# Ranking nanobody variants against a fungal glutathione peroxidase

A methionine, its flexible nonpolar side chain set among polar neighbours on a helix, marks this site on a glutathione peroxidase from Basidiomycota. All structures and shifts in binding described here are computed predictions, not experimental observations.

Target sequence: MAAKQAAEKLISEHLVAVFSKSYCPYCSQAKSVIDKLGLDKSKVGILELDQMGSEGSDIQAYLQDKTGQRTVPNIFINQNHLGGCSDLLDAQKSGKLQKLIQ

Starting nanobody: QVQLVESGGALVQPGGSLRLSCAASGFTSGIAYMRWYRQAPGKEREWVAGILYIIDLPSYEDSVKGRFTISRDDARNTVYLQMNSLKPEDTAVYYCAAQERTGRYSTIGKAYWGQGTQVTVSS

The two are predicted to dock like this:
């Protein structure tokens, strides 16, 4: 299974990488915040893990091993682990988010 | 309207090769993920191979690794499954499934299914 490859490739190839589940309210909230940044489409990569079957579950397990975070959304900016929805909102409120995407 | 049309299924001898095609149309937001599944009579549908468009990453079920190759032709909006060294146990109806991109970014959305194409490997 290519779970590590998939996760690492998404992270490495996008300024903002989000591991998400399509029906999760926190994931929707995070996507709304990211959408407001107005980034070019190529700079944001999102995988809906619930729609990927066992591949999605394997990716989630890999991310838990990599970052210590099992939950979604699981967010990376500029290849660094930011965290979940609360971390994104905190970064937004403080102005830190805008600096991270420069 | 979204459509997926599989073609290329045929009767072949063991050890033979086939190339299946899945032509996609009606995806206005583009495709995020294409997969091949197969279903033999009396069995559950099983995943065979897939390709994640956002990172151009193919993946395969263990029993087909080294024999099957998934590839894409973006100009024709088509995905292929090259099937080599075919065995009687590969006999099945092969389905393609595509997940559309949703939203502004490369987000995986709703899945759509084709009608299937019959592959028969007979000694």
């Amino acid at each position: 299974m290519a779970a590590k490859q998939a996760a690492e490739k998404l992270i490495s190839e996008h300024l903002v990488a989000v591991f998400s589940k399509s029906y999760c309210p926190y994931c929707s909230q995070a996507k709304s915040v990211i959408d407001k940044l107005g980034l070019d489409k190529s700079k944001v990569g999102i995988l809906e893990l619930d729609q990927m079957g066992s591949e999605g579950s394997d990716i989630q397990a890999y991310l838990q091993d990599k970052t210590g975070q099992r939950t979604v959304p699981n967010i990376f900016i500029n290849q660094n682990h930011l965290g979940g929805c609360s971390d994104l909102l905190d970064a937004q409120k403080s102005g830190k988010l805008q600096k991270l995407i420069q | 309207q979204v459509q997926l049309v599989e073609s290329g299924g045929a009767l072949v001898q063991p050890g033979g090769s086939l190339r299946l095609s899945c032509a996609a149309s009606g995806f206005t937001s583009g495709i995020a993920y294409m997969r091949w599944y197969r279903q033999a009579p009396g069995k559950e549908r099983e995943w065979v191979a897939g390709i994640l468009y956002i990172i151009d990453l193919p993946s395969y079920e263990d029993s087909v690794k080294g024999r099957f190759t998934i590839s894409r032709d973006d100009a024709r909006n088509t995905v292929y499954l090259q099937m080599n060294s075919l065995k009687p146990e590969d006999t099945a109806v092969y389905y393609c499934a595509a997940q559309e991109r949703t939203g502004r970014y490369s987000t995986i959305g709703k899945a759509y299914w084709g009608q299937g194409t019959q592959v028969t490997v007979s000694s």

Each step alters the incumbent, the best design so far. Changed residues always belong to the nanobody, and the residues they touch belong to the target.

## 1. Y105F/S106T

In CDR3, Tyr105 rests against target Asp35, Lys41, Val44 and Ile46, while Ser106 grazes Ile46. What follows from removing a hydroxyl and adding a methyl next door?

The variant ranks worse. It has no reliable pose, so either the lost polarity or the added bulk could be responsible.

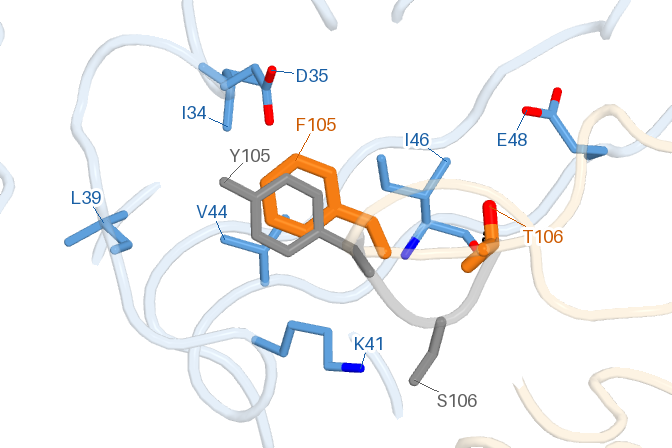
Y105F/S106T near target Asp35, Lys41 and Ile46, with old side chains gray, new ones orange and target residues blue. Throughout, dashed lines are the polar contacts of just the one model drawn; a bond that most other predictions lack is treated as absent in the text.

## 2. L57S/R104G

Leu57 in CDR2 lies on target Gln5 and Ala6, and Arg104 in CDR3 hydrogen-bonds to the Leu39 backbone. Can both shrink?

Shrinking them ranks worse and leaves the placement uncertain. Serine probably covers the helix poorly, and glycine has no side chain to reach Leu39.

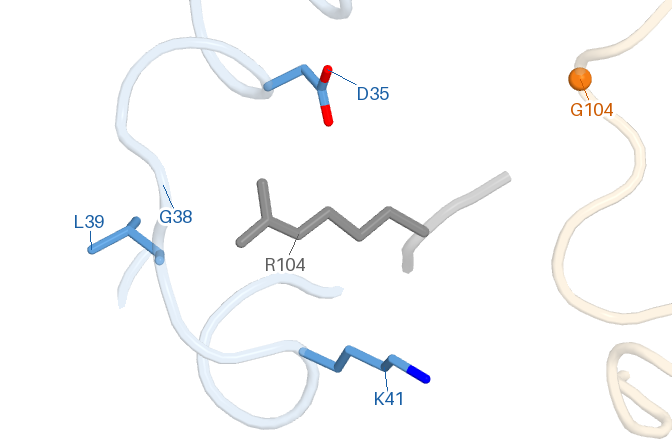
R104G, overlaid on the incumbent's pose, near target Leu39 and Lys41.

## 3. R35T/L52I

Arg35 in CDR1 hydrogen-bonds to the backbone of target Gln51, and Leu52 in CDR2 meets Leu47. How do threonine and isoleucine compare?

They rank about the same, so the incumbent stays. Thr35 makes no lasting contact, while Ile52 reaches both Leu47 and Met52. Extra packing may offset the lost bond, or neither may matter much.

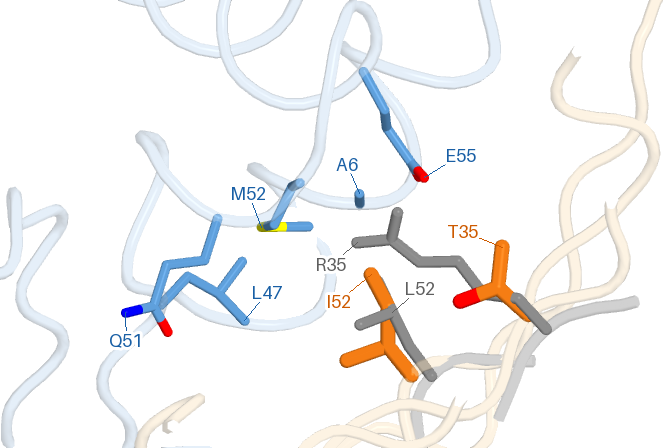
R35T/L52I beside target Leu47, Gln51 and Met52.

## 4. L57I/Y105R

Leu57 touches target Gln5 and Ala6, and Tyr105 spans Asp35, Lys41, Val44 and Ile46. What if the leucine becomes its isomer and the ring gives way to a positive charge?

The result ranks worse, with no dependable pose. Arginine could pair with Asp35, but may suit Lys41 and the nonpolar neighbours poorly.

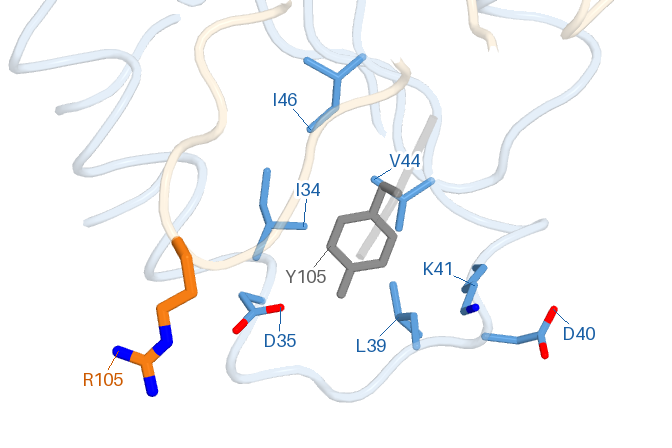
Y105R, overlaid on the incumbent's pose, among target Asp35, Lys41, Val44 and Ile46.

## 5. Q99N/S106G

Gln99 in CDR3 hydrogen-bonds to the backbone of target Gln51, and Ser106 brushes Ile46. What does shortening both do?

This pair ranks far better and becomes the incumbent. Asn99 keeps the bond, and Gly106 has no stable contact. Nanobody Tyr105 gains a hydrogen bond to Asp35, and Thr107 gains one to the Ile46 backbone. Nanobody Tyr33 trades its bond to Glu55 for packing against Met52, while Arg35 and Arg104 lose their bonds to the target backbone.

Glycine's flexibility and the shorter amide may let CDR3 settle more snugly, though their contributions cannot be separated.

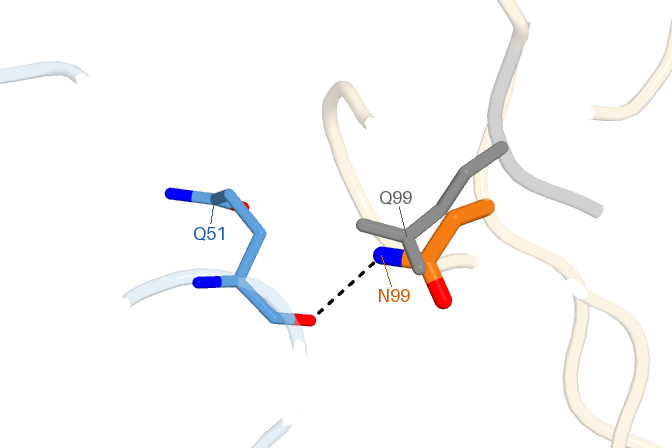
Q99N beside target Gln51.

## 6. Y33V/Y105F

Tyr33 in CDR1 now leans on target Met52, and Tyr105 hydrogen-bonds to Asp35. Can purely nonpolar residues stand in?

They rank far worse, and no clear pose emerges. Phenylalanine cannot make the bond to Asp35, and valine may fall short of Met52.

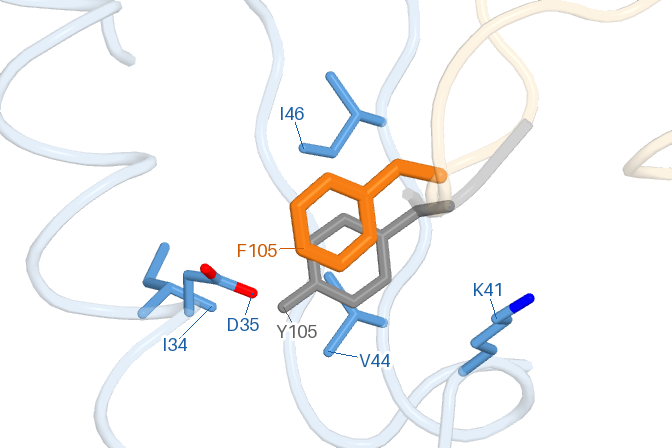
Y105F among target Asp35, Lys41, Val44 and Ile46.

## 7. R35Q/R104K

Arg35 only skims target Gln51 and Met52, as Arg104 does Asp35 and Lys41. Does replacing these arginines matter?

It does: the design ranks worse. Both replacements keep the faint contacts, but nanobody Asn99 loses its bond to Gln51. One of the arginines may help position CDR3 indirectly.

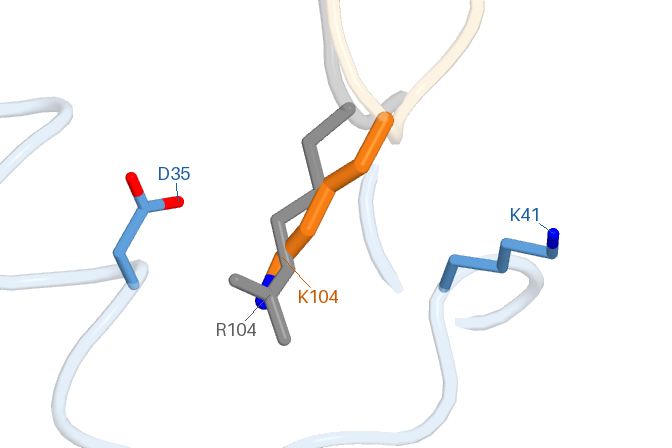
R104K near target Asp35 and Lys41.

## 8. Y33L/N99D

Tyr33 covers target Met52, and Asn99 bonds to the Gln51 backbone. How do leucine and aspartate fare?

Together they rank far worse, without a trustworthy placement. Charged aspartate lacks the amide's hydrogen-bond donor, and leucine may be a poor substitute for a flat ring against methionine.

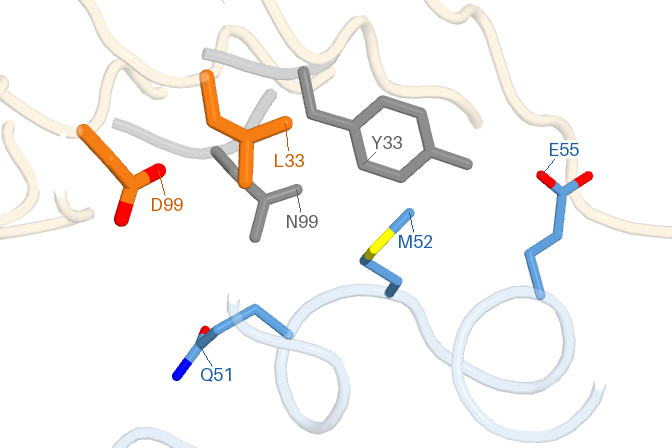
Y33L/N99D near target Gln51, Met52 and Glu55.

## 9. G30S/L57F

Gly30 in CDR1 has no regular partner, while Leu57 sits against target Gln5, Ala6 and Lys9. What comes of enlarging both?

The larger pair ranks far worse. Ser30 remains unengaged, Phe57 keeps Gln5 and Ala6 but loses Lys9, and nanobody Ile108 leaves Gln51. Nanobody Tyr33 gains a hydrogen bond to Glu55, and Arg104 a salt bridge to Asp35. These mixed shifts do not readily explain so large a drop.

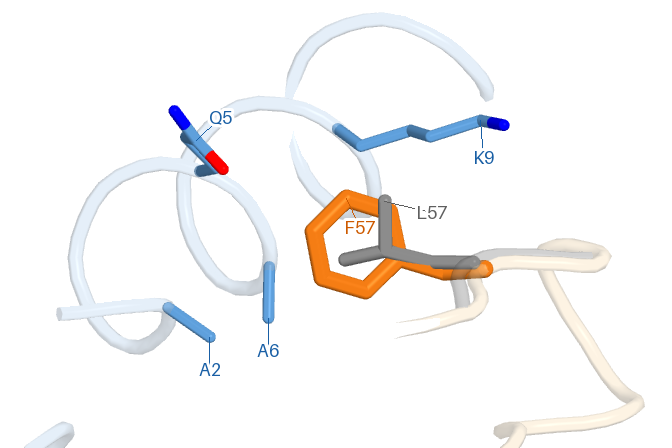
L57F beside target Gln5, Ala6 and Lys9.

## 10. Y105S/T107F

Tyr105 bonds to target Asp35 and covers Lys41, Val44 and Ile46. Thr107 bonds to the Ile46 backbone and lies along Ile46 and Glu48. Can the aromatic ring move two positions along?

Moving it ranks far worse, and the pose is unresolved. Serine probably leaves the tyrosine's patch bare, while phenylalanine may crowd the target strand.

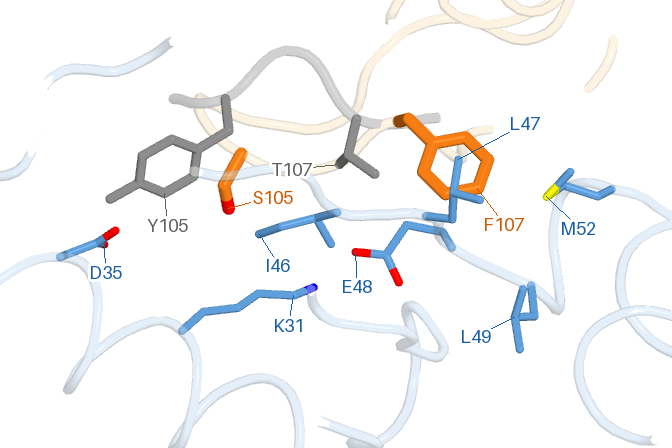
Y105S/T107F, overlaid on the incumbent's pose, near target Asp35, Ile46 and Glu48.

## 11. Y33W/G109Y

Tyr33 contacts target Met52, and Gly109 in CDR3 just reaches Gln51. What happens with a large ring at each position?

The variant ranks far worse and cannot be placed with confidence. Either ring may be too bulky, or the loop may depend on glycine's flexibility.

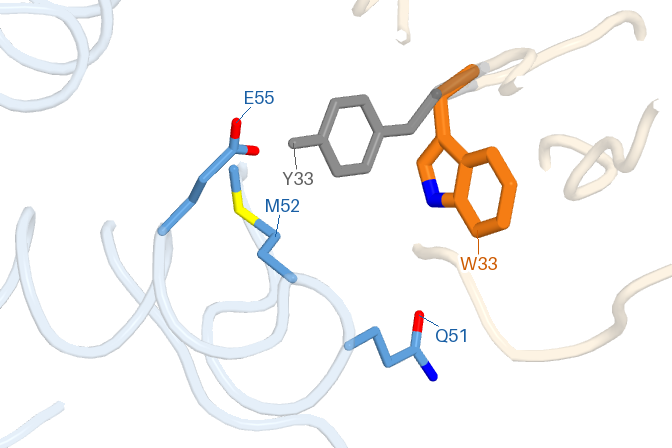
Y33W near target Gln51, Met52 and Glu55.

## 12. L57T/G109S

Leu57 meets target Gln5, Ala6 and Lys9, and Gly109 grazes Gln51. How do small hydroxyl-bearing residues compare?

These also rank far worse, with no settled pose. Threonine offers the helix less nonpolar surface, and even serine might disturb a backbone shape suited to glycine.

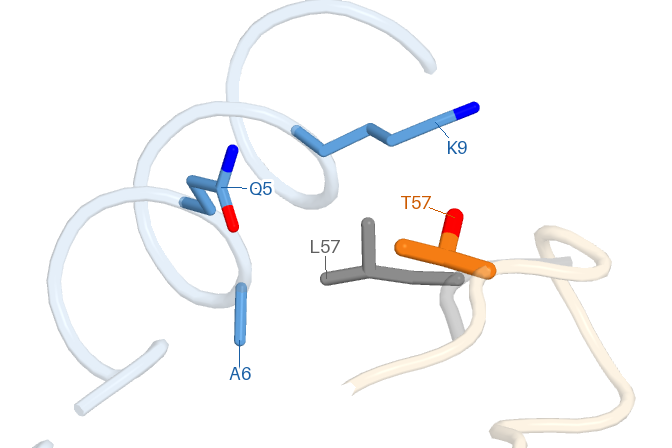
L57T, overlaid on the incumbent's pose, beside target Gln5, Ala6 and Lys9.

## 13. I55L/T107Q

Ile55 in CDR2 nestles against target Ala6, Lys9 and Leu10, its backbone bonding to Lys9. Thr107 touches Ile46 and Glu48 and bonds to the Ile46 backbone. What if neither side chain branches next to the backbone?

The design ranks far better and takes over as incumbent. Leu55 keeps the same contacts, and Gln107 keeps the packing without the hydrogen bond. Nanobody Tyr33 regains its bond to Glu55, while Ile108 leaves Leu47. Leucine may fit the helix more comfortably, but the contacts neither explain the gain nor assign it to one change.

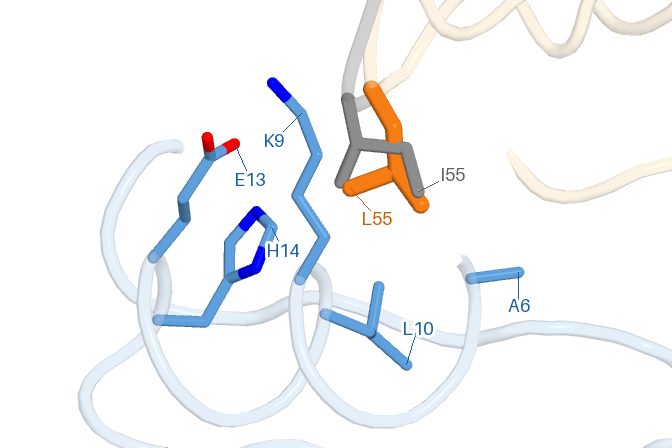
I55L against target Ala6, Lys9 and Leu10.

## 14. L55V/Q107T

Leu55 covers target Ala6, Lys9 and Leu10, and Gln107 lies along Ile46 and Glu48. How does valine fare alongside a restored threonine?

The combination ranks worse. Val55 holds on to Lys9 and Leu10 but exchanges Ala6 for Glu13, and Thr107 recovers its bond to Ile46. Nanobody Ile54 gains Leu10 and Ile108 gains Leu47, while Leu52 loses Met52. Side-chain fit may count for more here than the recovered bond.

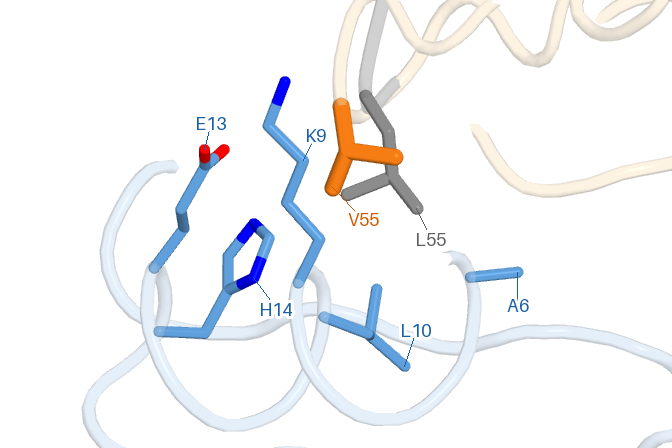
L55V near target Ala6, Lys9, Leu10 and Glu13.

## 15. Y105M/I108K

Tyr105 bonds to target Asp35 and rests on Lys41, Val44 and Ile46, while Ile108 in CDR3 presses against Gln51 and Met52. Can long, flexible side chains serve?

They rank far worse and yield no reliable pose. Methionine lacks both ring and hydroxyl, and lysine may bring an unfavorable charge against Met52.

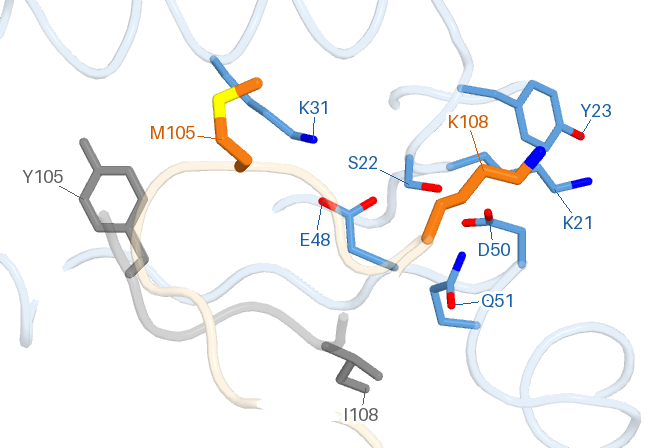
Y105M/I108K, overlaid on the incumbent's pose, with target Lys31, Glu48, Asp50 and Gln51.

## 16. N99D/I108V

Asn99 bonds to the backbone of target Gln51, and Ile108 contacts Gln51 and Met52. What is the effect of an acid and a slightly smaller nonpolar residue?

The pair ranks far worse. Asp99 only brushes Gln51, and Val108 keeps Gln51 but loses Met52. The missing donor and shorter reach probably loosen the predicted hold on this helix.

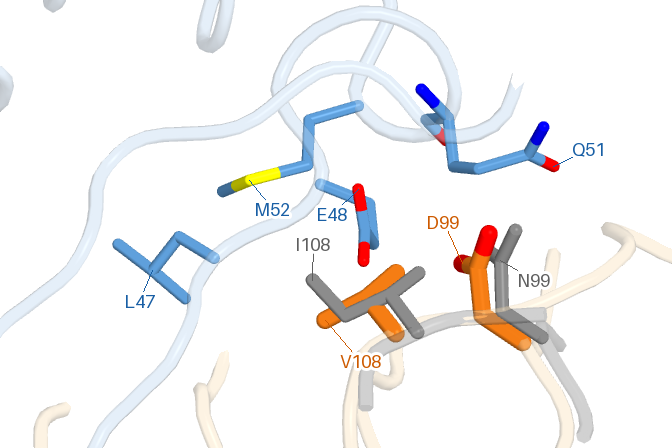
N99D/I108V beside target Gln51 and Met52.

## What this target wants

The best design comes from step 13. It carries I55L/Q99N/S106G/T107Q, ranks far better than the start and has a confidently predicted interface.

Final nanobody: QVQLVESGGALVQPGGSLRLSCAASGFTSGIAYMRWYRQAPGKEREWVAGILYILDLPSYEDSVKGRFTISRDDARNTVYLQMNSLKPEDTAVYYCAANERTGRYGQIGKAYWGQGTQVTVSS

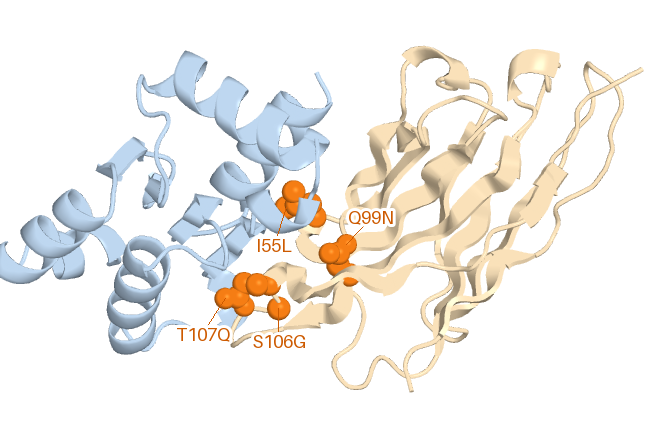
The final complex, with the target pale blue, the nanobody pale orange and side chains that differ from the start as orange spheres.

Because changes come in pairs, preferences at single positions are inferences. In CDR3, the predictions favor Tyr105, whose ring covers target Lys41, Val44 and Ile46 while its hydroxyl reaches Asp35. They also favor a short amide at 99 for the Gln51 backbone, glycines at 106 and 109, glutamine at 107 along the strand, and isoleucine at 108 against Met52.

In the other loops, they favor Tyr33 for target Met52 and Glu55, leucine or isoleucine at 52, and leucines at 55 and 57 against the N-terminal helix, with nanobody Ile54 resting on His14.

The predictions argue against replacing either tyrosine, placing an acid at 99 or a charge at 108, adding bulky rings at 57, 107 or 109, and assuming that residues with only faint contacts are free to change.